How does a small helical protein grip a surface where exposed strands and loops mix hydrophobic side chains, charges of both signs and open backbone groups? It has to cover the greasy parts while giving the polar ones something in exchange for the water they lose. This is the problem posed by the reductase component of 3-hydroxy-9,10-secoandrosta-1,3,5(10)-triene-9,17-dione monooxygenase from Actinomycetes. All structures and binding effects here are computed, not observed.

Target sequence: MLRQIQPVEASEFRSVMRGFATGVTVAAADSGDGPTGTTMNSFTSVSLEPPLVLFCIGCGSRTWPVVERAGCFAVSFLCADQEPLARRFAAPGVDRFAGQEVVTAATGSPVLAEAAGFVDCRMVDAAELGDHRVVVGLVVAAGCLRDAKPLVFADGGYGSV

Starting minibinder, 87 residues: GNSSAEHQERKRQGYLEVIDYLMEALQKFIDAPSGEHSEADVAEARRLYAELQEMKAELQAGELTPEKVAEVWALNREAIAFLIAQR

Computed backbone of the complex, before any changes:
Amino acid sequence: MLRQIQPVEASEFRSVMRGFATGVTVAAADSGDGPTGTTMNSFTSVSLEPPLVLFCIGCGSRTWPVVERAGCFAVSFLCADQEPLARRFAAPGVDRFAGQEVVTAATGSPVLAEAAGFVDCRMVDAAELGDHRVVVGLVVAAGCLRDAKPLVFADGGYGSV
Amino acid sequence: GNSSAEHQERKRQGYLEVIDYLMEALQKFIDAPSGEHSEADVAEARRLYAELQEMKAELQAGELTPEKVAEVWALNREAIAFLIAQR
């Protein structure tokens, strides 16, 4: 006799996920009207060959339309001393890139010049799953920019290792 | 003005680059020495290569509509899944 399995409640799920530490990144694109980007902690590698990464972006994000129009994006890995930058790229109603030094590699996608490192990607796939979209990129350039400790997000707050 | 057309062309070129990468990876698989891969896997690689080749031609000739982009993503997904399974 099989029991019917029920998904956890959203509040329980969110509470448990606070204990899962992540790095902190900014995903950014430029579709021709200037750079746009957002902070996220959902970035991960997927495959070494082909070299694939993914991130999950909220379906209501204003950054997704720019990524989609550009067909490419870059992901900057934030350093421990960049908590203010992480908060800036999560905040509504600000010009996030104002005053930020930006560099580019292969796709023209904006990289935060003071980040620890980056991947620069062509978009290969995207899928809407629940309240987020999974975006998959083929890494066409990558680099290390600073030898610094990573910014970490856990327990609803920022830290470092 | 031209900014919409330029945006469309940059996006098209990006999709073509991904398709070219996948076709090259599949061609390397197809060209591997006899017996390295099963006949069924080589046949599947050839099928995917042909579909990517057709998609490439369609992207070079036509509009990059939302429907076309979805078709590109689906084909990319299929080719990537095949290549990963062969690791």

The binder meets the target with helices 1 and 3. Each variant is made from, and compared with, the working design, the best so far.

## Variant 1: E17M and Y21L

If the binder carried E17M and Y21L, would its predicted binding get stronger?

Result: No, it is predicted to weaken greatly. On helix 1, E17 forms a salt bridge with target R122, and Y21 lies against target P50 and L138. Methionine removes the charge, leucine removes the ring, and the variant cannot be placed reliably on the target. Either loss could be responsible.

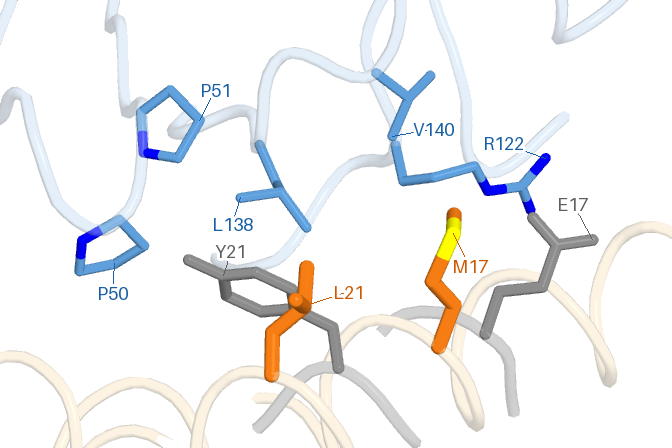
Y21L and E17M near target P50, R122 and L138, with old side chains gray, new ones orange and target residues blue. Throughout, dashed lines are the polar contacts of just the one model drawn; the text goes by what most predictions agree on, which may be fewer bonds.

## Variant 2: H7D and W73E

If H7D and W73E were made, would you expect a stronger or weaker binder?

Result: Much weaker, by prediction. H7 on helix 1 hydrogen-bonds to the backbone of target S31, while W73 on helix 3 covers target W64, M123, D125 and A126. No trustworthy arrangement emerges for the variant. Replacing a large ring with an acid beside target D125 plausibly costs packing and adds repulsion, though H7D may contribute.

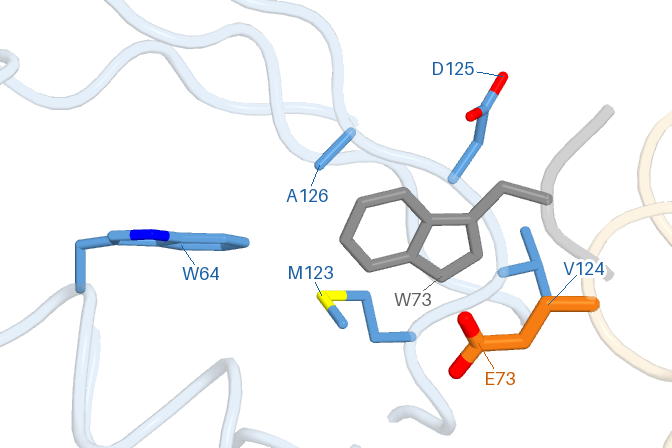
W73E beside target W64, M123, D125 and A126.

## Variant 3: H7S and W73R

How might H7S and W73R affect recognition of the target?

Result: Predicted recognition suffers. Serine is shorter than the histidine that reaches target S31. Arginine could in principle pair with target D125, but may be a poor substitute for tryptophan's broad face. With the binding geometry uncertain, this remains a guess.

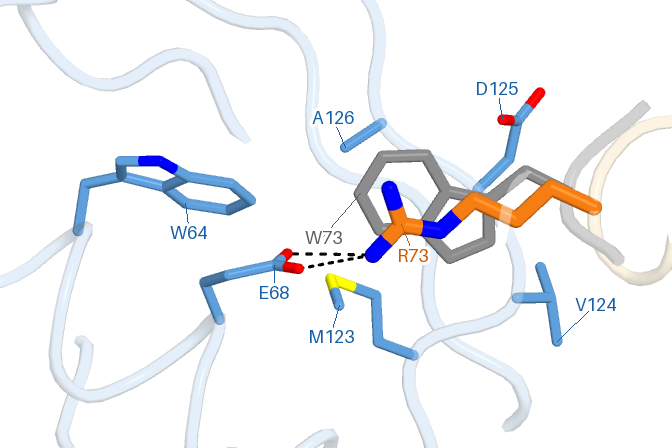
W73R among target W64, E68, M123 and D125.

## Variant 4: E17M and V18I

Is the pair E17M and V18I deleterious to binding?

Result: Yes, severely so in the prediction. V18 on helix 1 rests on target R122 and V124, where isoleucine might be crowded, but the variant has no dependable placement to inspect. Both variants containing E17M fare very badly, which suggests, without isolating it, that the salt bridge to target R122 matters.

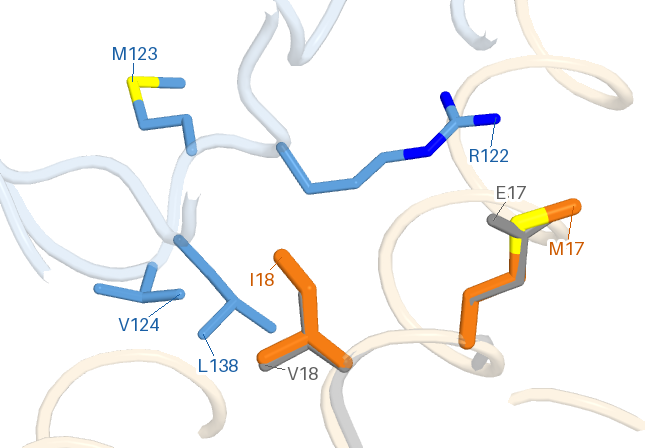
V18I and E17M, laid onto the working design's pose, near target R122, V124 and L138.

## Variant 5: L22W and W73F

How would you characterise the outcome of L22W and W73F?

Result: Improved predicted binding, and both edits enter the working design. L22 on helix 1 has no lasting contact, whereas tryptophan reaches target P50 and L138. F73 covers less than the old tryptophan, resting on target V124 and D125, but remains aromatic. Elsewhere, binder K11 gains packing on target R69, and binder N76 takes over from I80 in packing against target V124. Fuller coverage of the hydrophobic patch may explain the gain, though the edits are not separated.

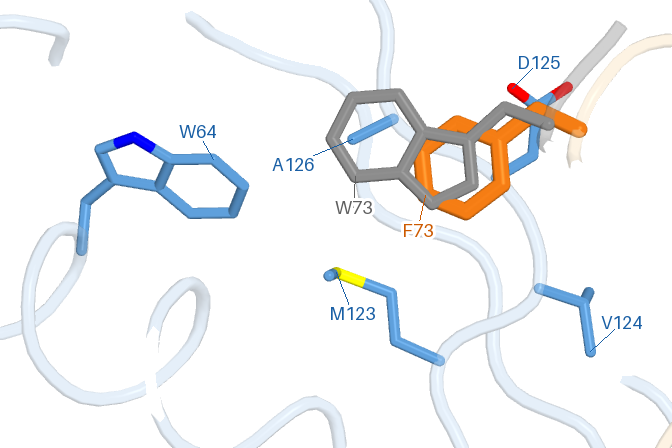
W73F with target W64, M123, V124 and D125.

## Variant 6: H7A

If the binder carried H7A, would its modelled binding get stronger?

Result: Yes, it is predicted to strengthen, and the edit is kept. Histidine touches target S31 and R69 and hydrogen-bonds to the S31 backbone; alanine only grazes them. Meanwhile, binder K11 gains contact with target G71. Why would giving up a hydrogen bond help? Perhaps small, helix-friendly alanine lets helix 1 settle better. It also suggests that losing histidine is not itself the trouble in variants 2 and 3.

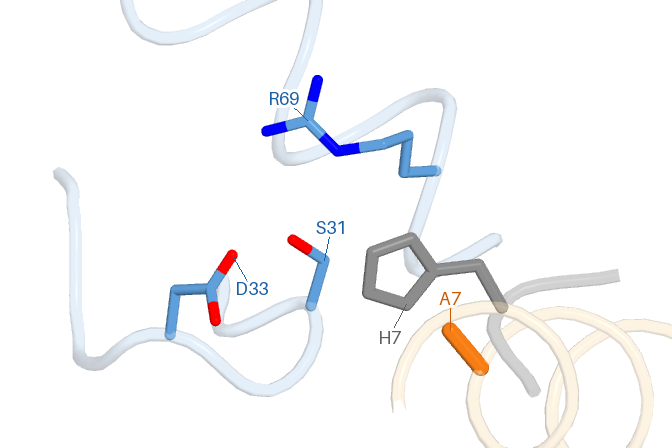
H7A near target S31, D33 and R69.

## Variant 7: K11W and Y15T

With K11W and Y15T on helix 1, would you expect a stronger or weaker binder?

Result: Weaker, as modelled. W11 keeps lysine's hydrogen bond to the backbone of target E68 and its packing on R69 and G71, and adds target M123. However, it cannot form the salt bridge to E68. T15 loses tyrosine's faint contact with target M123. The extra packing seems not to repay the lost charge pair, although threonine may also unsettle the helix.

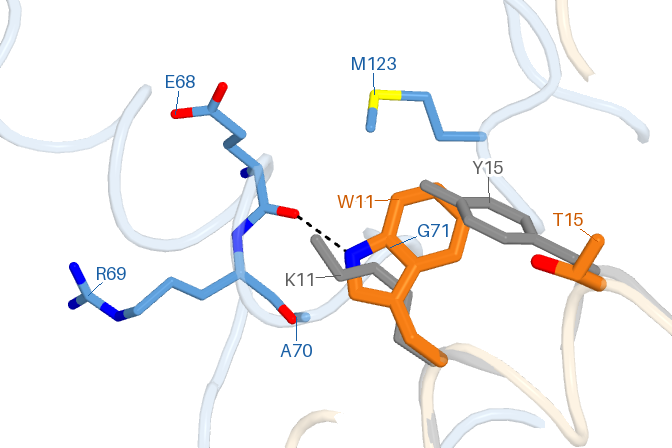
K11W and Y15T beside target E68, R69, G71 and M123.

## Variant 8: N2L and S4D

What would N2L and S4D do to recognition?

Result: Predicted recognition improves, and both edits are carried forward. Neither original residue engages the target consistently. Now L2, in the opening loop, lies against target G32, makes a backbone-to-backbone hydrogen bond with it, and uses its backbone to bond to target R69. D4, at the start of helix 1, forms a salt bridge with that arginine, and binder A7 settles against it too. Together they appear to make the N-terminus an anchor.

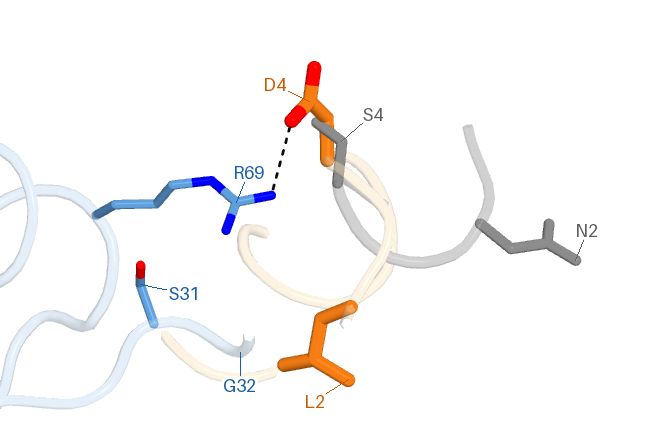
N2L and S4D near target S31, G32 and R69, with the old binder laid onto the new pose.

## Variant 9: A25Q

Is A25Q deleterious to binding?

Result: No, it is predicted to be neutral, and the working design stays. Neither side chain at this helix 1 position holds any contact with the target, so glutamine presumably has nothing to act on.

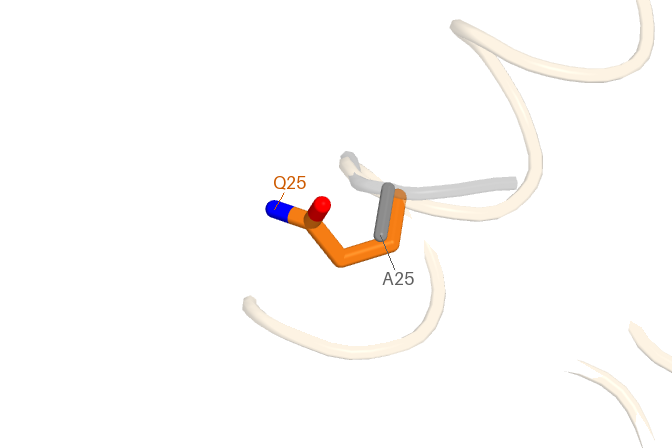
A25Q, with no target residue close enough to be drawn.

## Variant 10: W22Y and N76L

What binding outcome would you assign to W22Y and N76L?

Result: Greatly impaired predicted binding. Y22 still meets target P50. On helix 3, L76 still touches target V124, but lacks the amide that hydrogen-bonds to its backbone. Covering a strand's polar group without offering a partner is generally costly, and may be so here, though the smaller ring at 22 could contribute. A new salt bridge from binder R87 to target E49 does not rescue the variant.

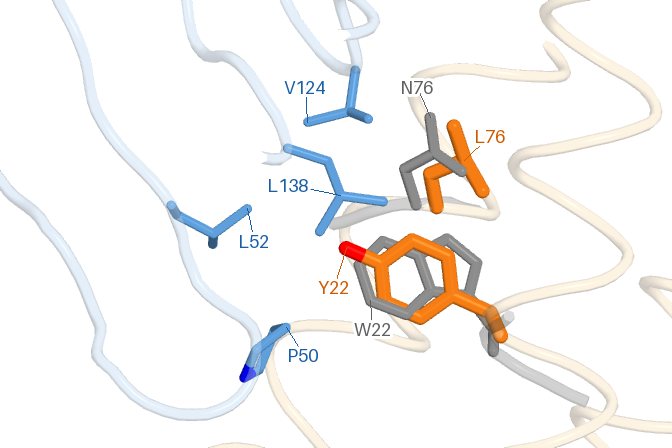
W22Y and N76L with target P50, L52, V124 and L138.

## Variant 11: N76F and I84N

If the binder carried N76F and I84N, would its computed binding get stronger?

Result: No, it is predicted to weaken sharply. F76 retains packing on target V124 and loses the backbone hydrogen bond. Position 84, late in helix 3, only brushes target S47, E49 and P50 either way, while binder I80 gains contact with P50. Two hydrophobic replacements of N76 now accompany large setbacks, pointing to its hydrogen bond, although neither is tested alone.

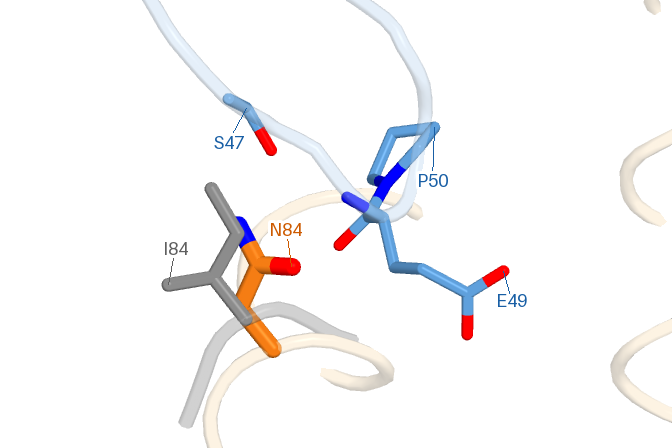
I84N near target S47, E49 and P50.

## Variant 12: W22F and F73M

If W22F and F73M were made, would you call the binder stronger or weaker?

Result: Weaker, according to the prediction. F22 loses tryptophan's hold on target P50. M73 keeps target M123 and D125 but drops V124, and the backbone bond from binder L2 to target R69 also disappears. The larger ring's reach at 22, a flat face at 73, or both seem to matter.

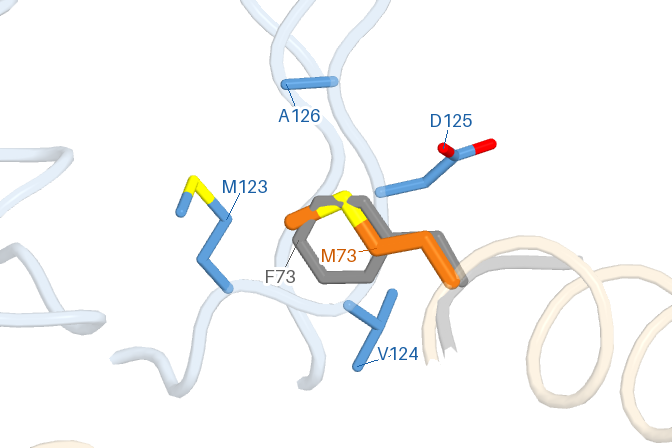
F73M against target M123, V124 and D125.

## Variant 13: I84V and R87V

How would recognition respond to I84V and R87V?

Result: Predicted recognition looks essentially the same, so neither edit is kept. Before and after, position 84 skims target S47, E49 and P50, and position 87, the binder's tail, skims E49. Such marginal contacts probably leave little to lose.

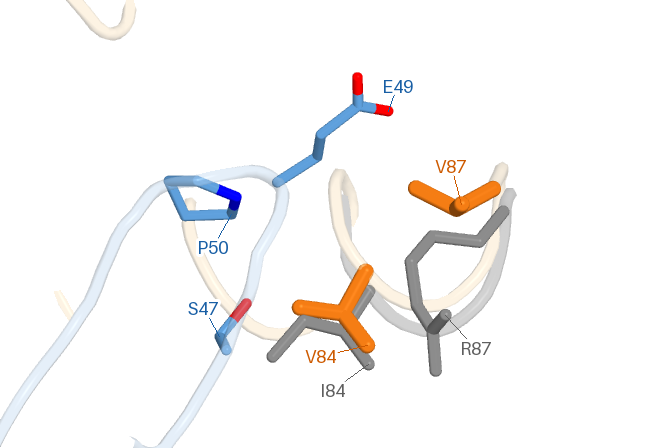
I84V and R87V beside target S47, E49 and P50.

## Variant 14: Y15A and R87W

Are Y15A and R87W deleterious to binding?

Result: No, together they are predicted to be neutral, and are not adopted. W87 turns a glancing contact with target E49 into packing and a hydrogen bond, while A15 loses the light touch on target M123. Binder L2 also loses its backbone bond to target R69, and binder K11 its salt bridge to target E68. Gains and losses may cancel.

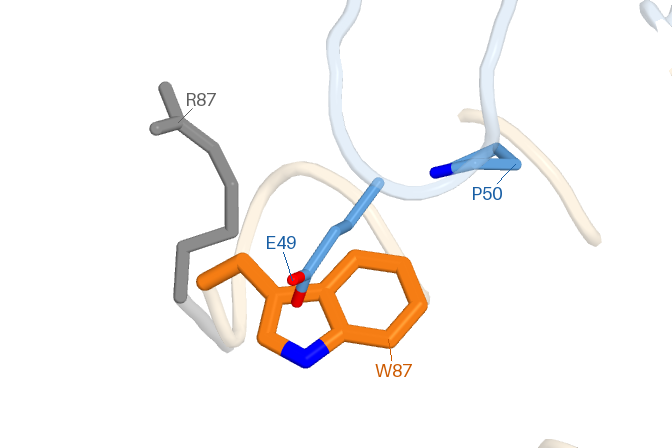
R87W near target E49 and P50.

## Variant 15: Y15M and R87N

How would you characterise the outcome of Y15M and R87N?

Result: Improved predicted binding, and both edits join the working design. Where arginine scarcely meets target E49, asparagine hydrogen-bonds to its backbone. M15 gives up the faint contact with target M123. A short amide securing the tail is a plausible explanation, but methionine could help indirectly.

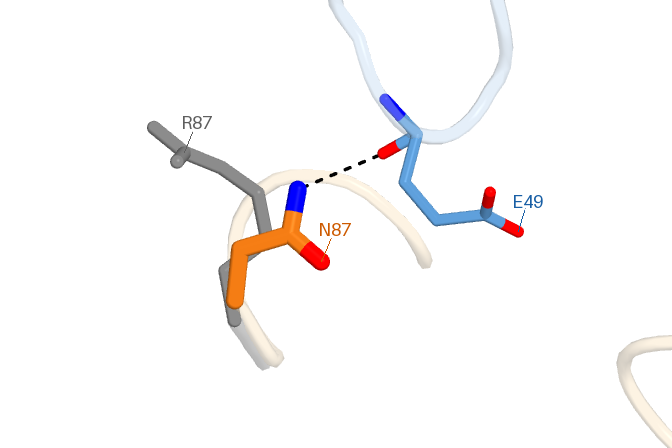
R87N beside target E49.

## Variant 16: S3T and A70E

If the binder carried S3T and A70E, would its predicted binding get stronger?

Result: No, it is expected to stay about the same, and the working design is unchanged. Serine and threonine at loop position 3 both just graze target R69, and binder position 70 on helix 3 has no persistent contact in either form.

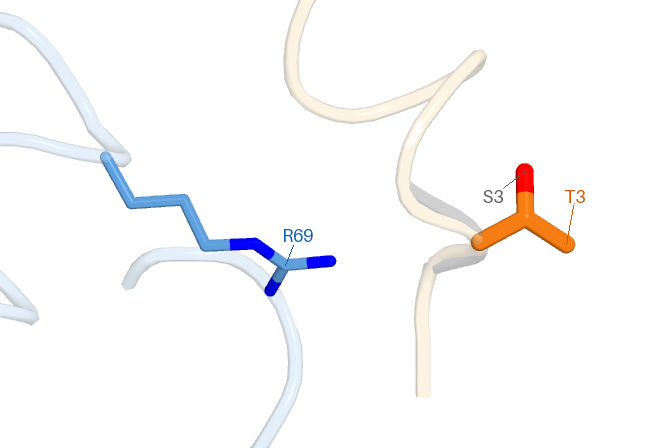
S3T near target R69.

## What this target wants

The best design overall is variant 15, carrying N2L, S4D, H7A, Y15M, L22W, W73F and R87N. It is predicted to bind far better than the start, with a confidently modelled interface.

Final sequence: GLSDAEAQERKRQGMLEVIDYWMEALQKFIDAPSGEHSEADVAEARRLYAELQEMKAELQAGELTPEKVAEVFALNREAIAFLIAQN

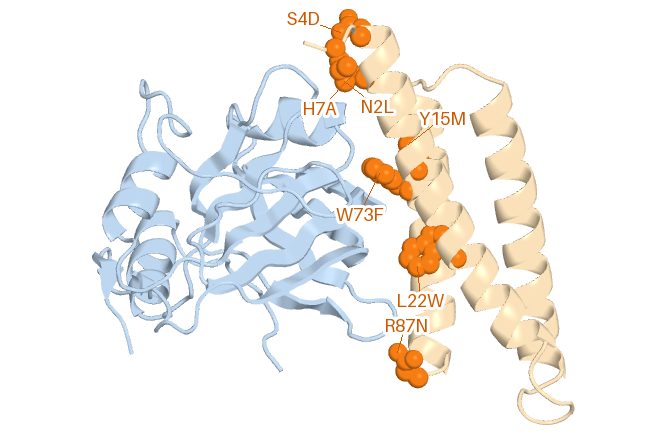
The whole final complex, with the target pale blue, the binder pale orange and side chains that differ from the start as orange spheres.

The predictions favor a hydrophobic centre: binder Y21 and W22 over target P50 and L138, compact V18 against target R122, V124 and L138, aromatic F73 along target M123 to D125, and I80 on target L52. Around it they favor complementary charges, with binder D4, K11, E17 and R77 pairing with target R69, E68, R122 and D125 respectively, though R77 and I80 are never varied.

They also favor partners for exposed backbone: binder N76 for target V124, K11 for target E68, N87 for target E49, and the main chain of L2 for target G32. Small alanine suits binder position 7, while positions 3, 25 and 70 tolerate the edits tried.

Mostly on the evidence of paired edits, the predictions argue against removing the charge at binder position 11 or 17, putting a charge at 73, shrinking or removing the rings at 21 and 22, and replacing the amide at 76 with a hydrophobic side chain.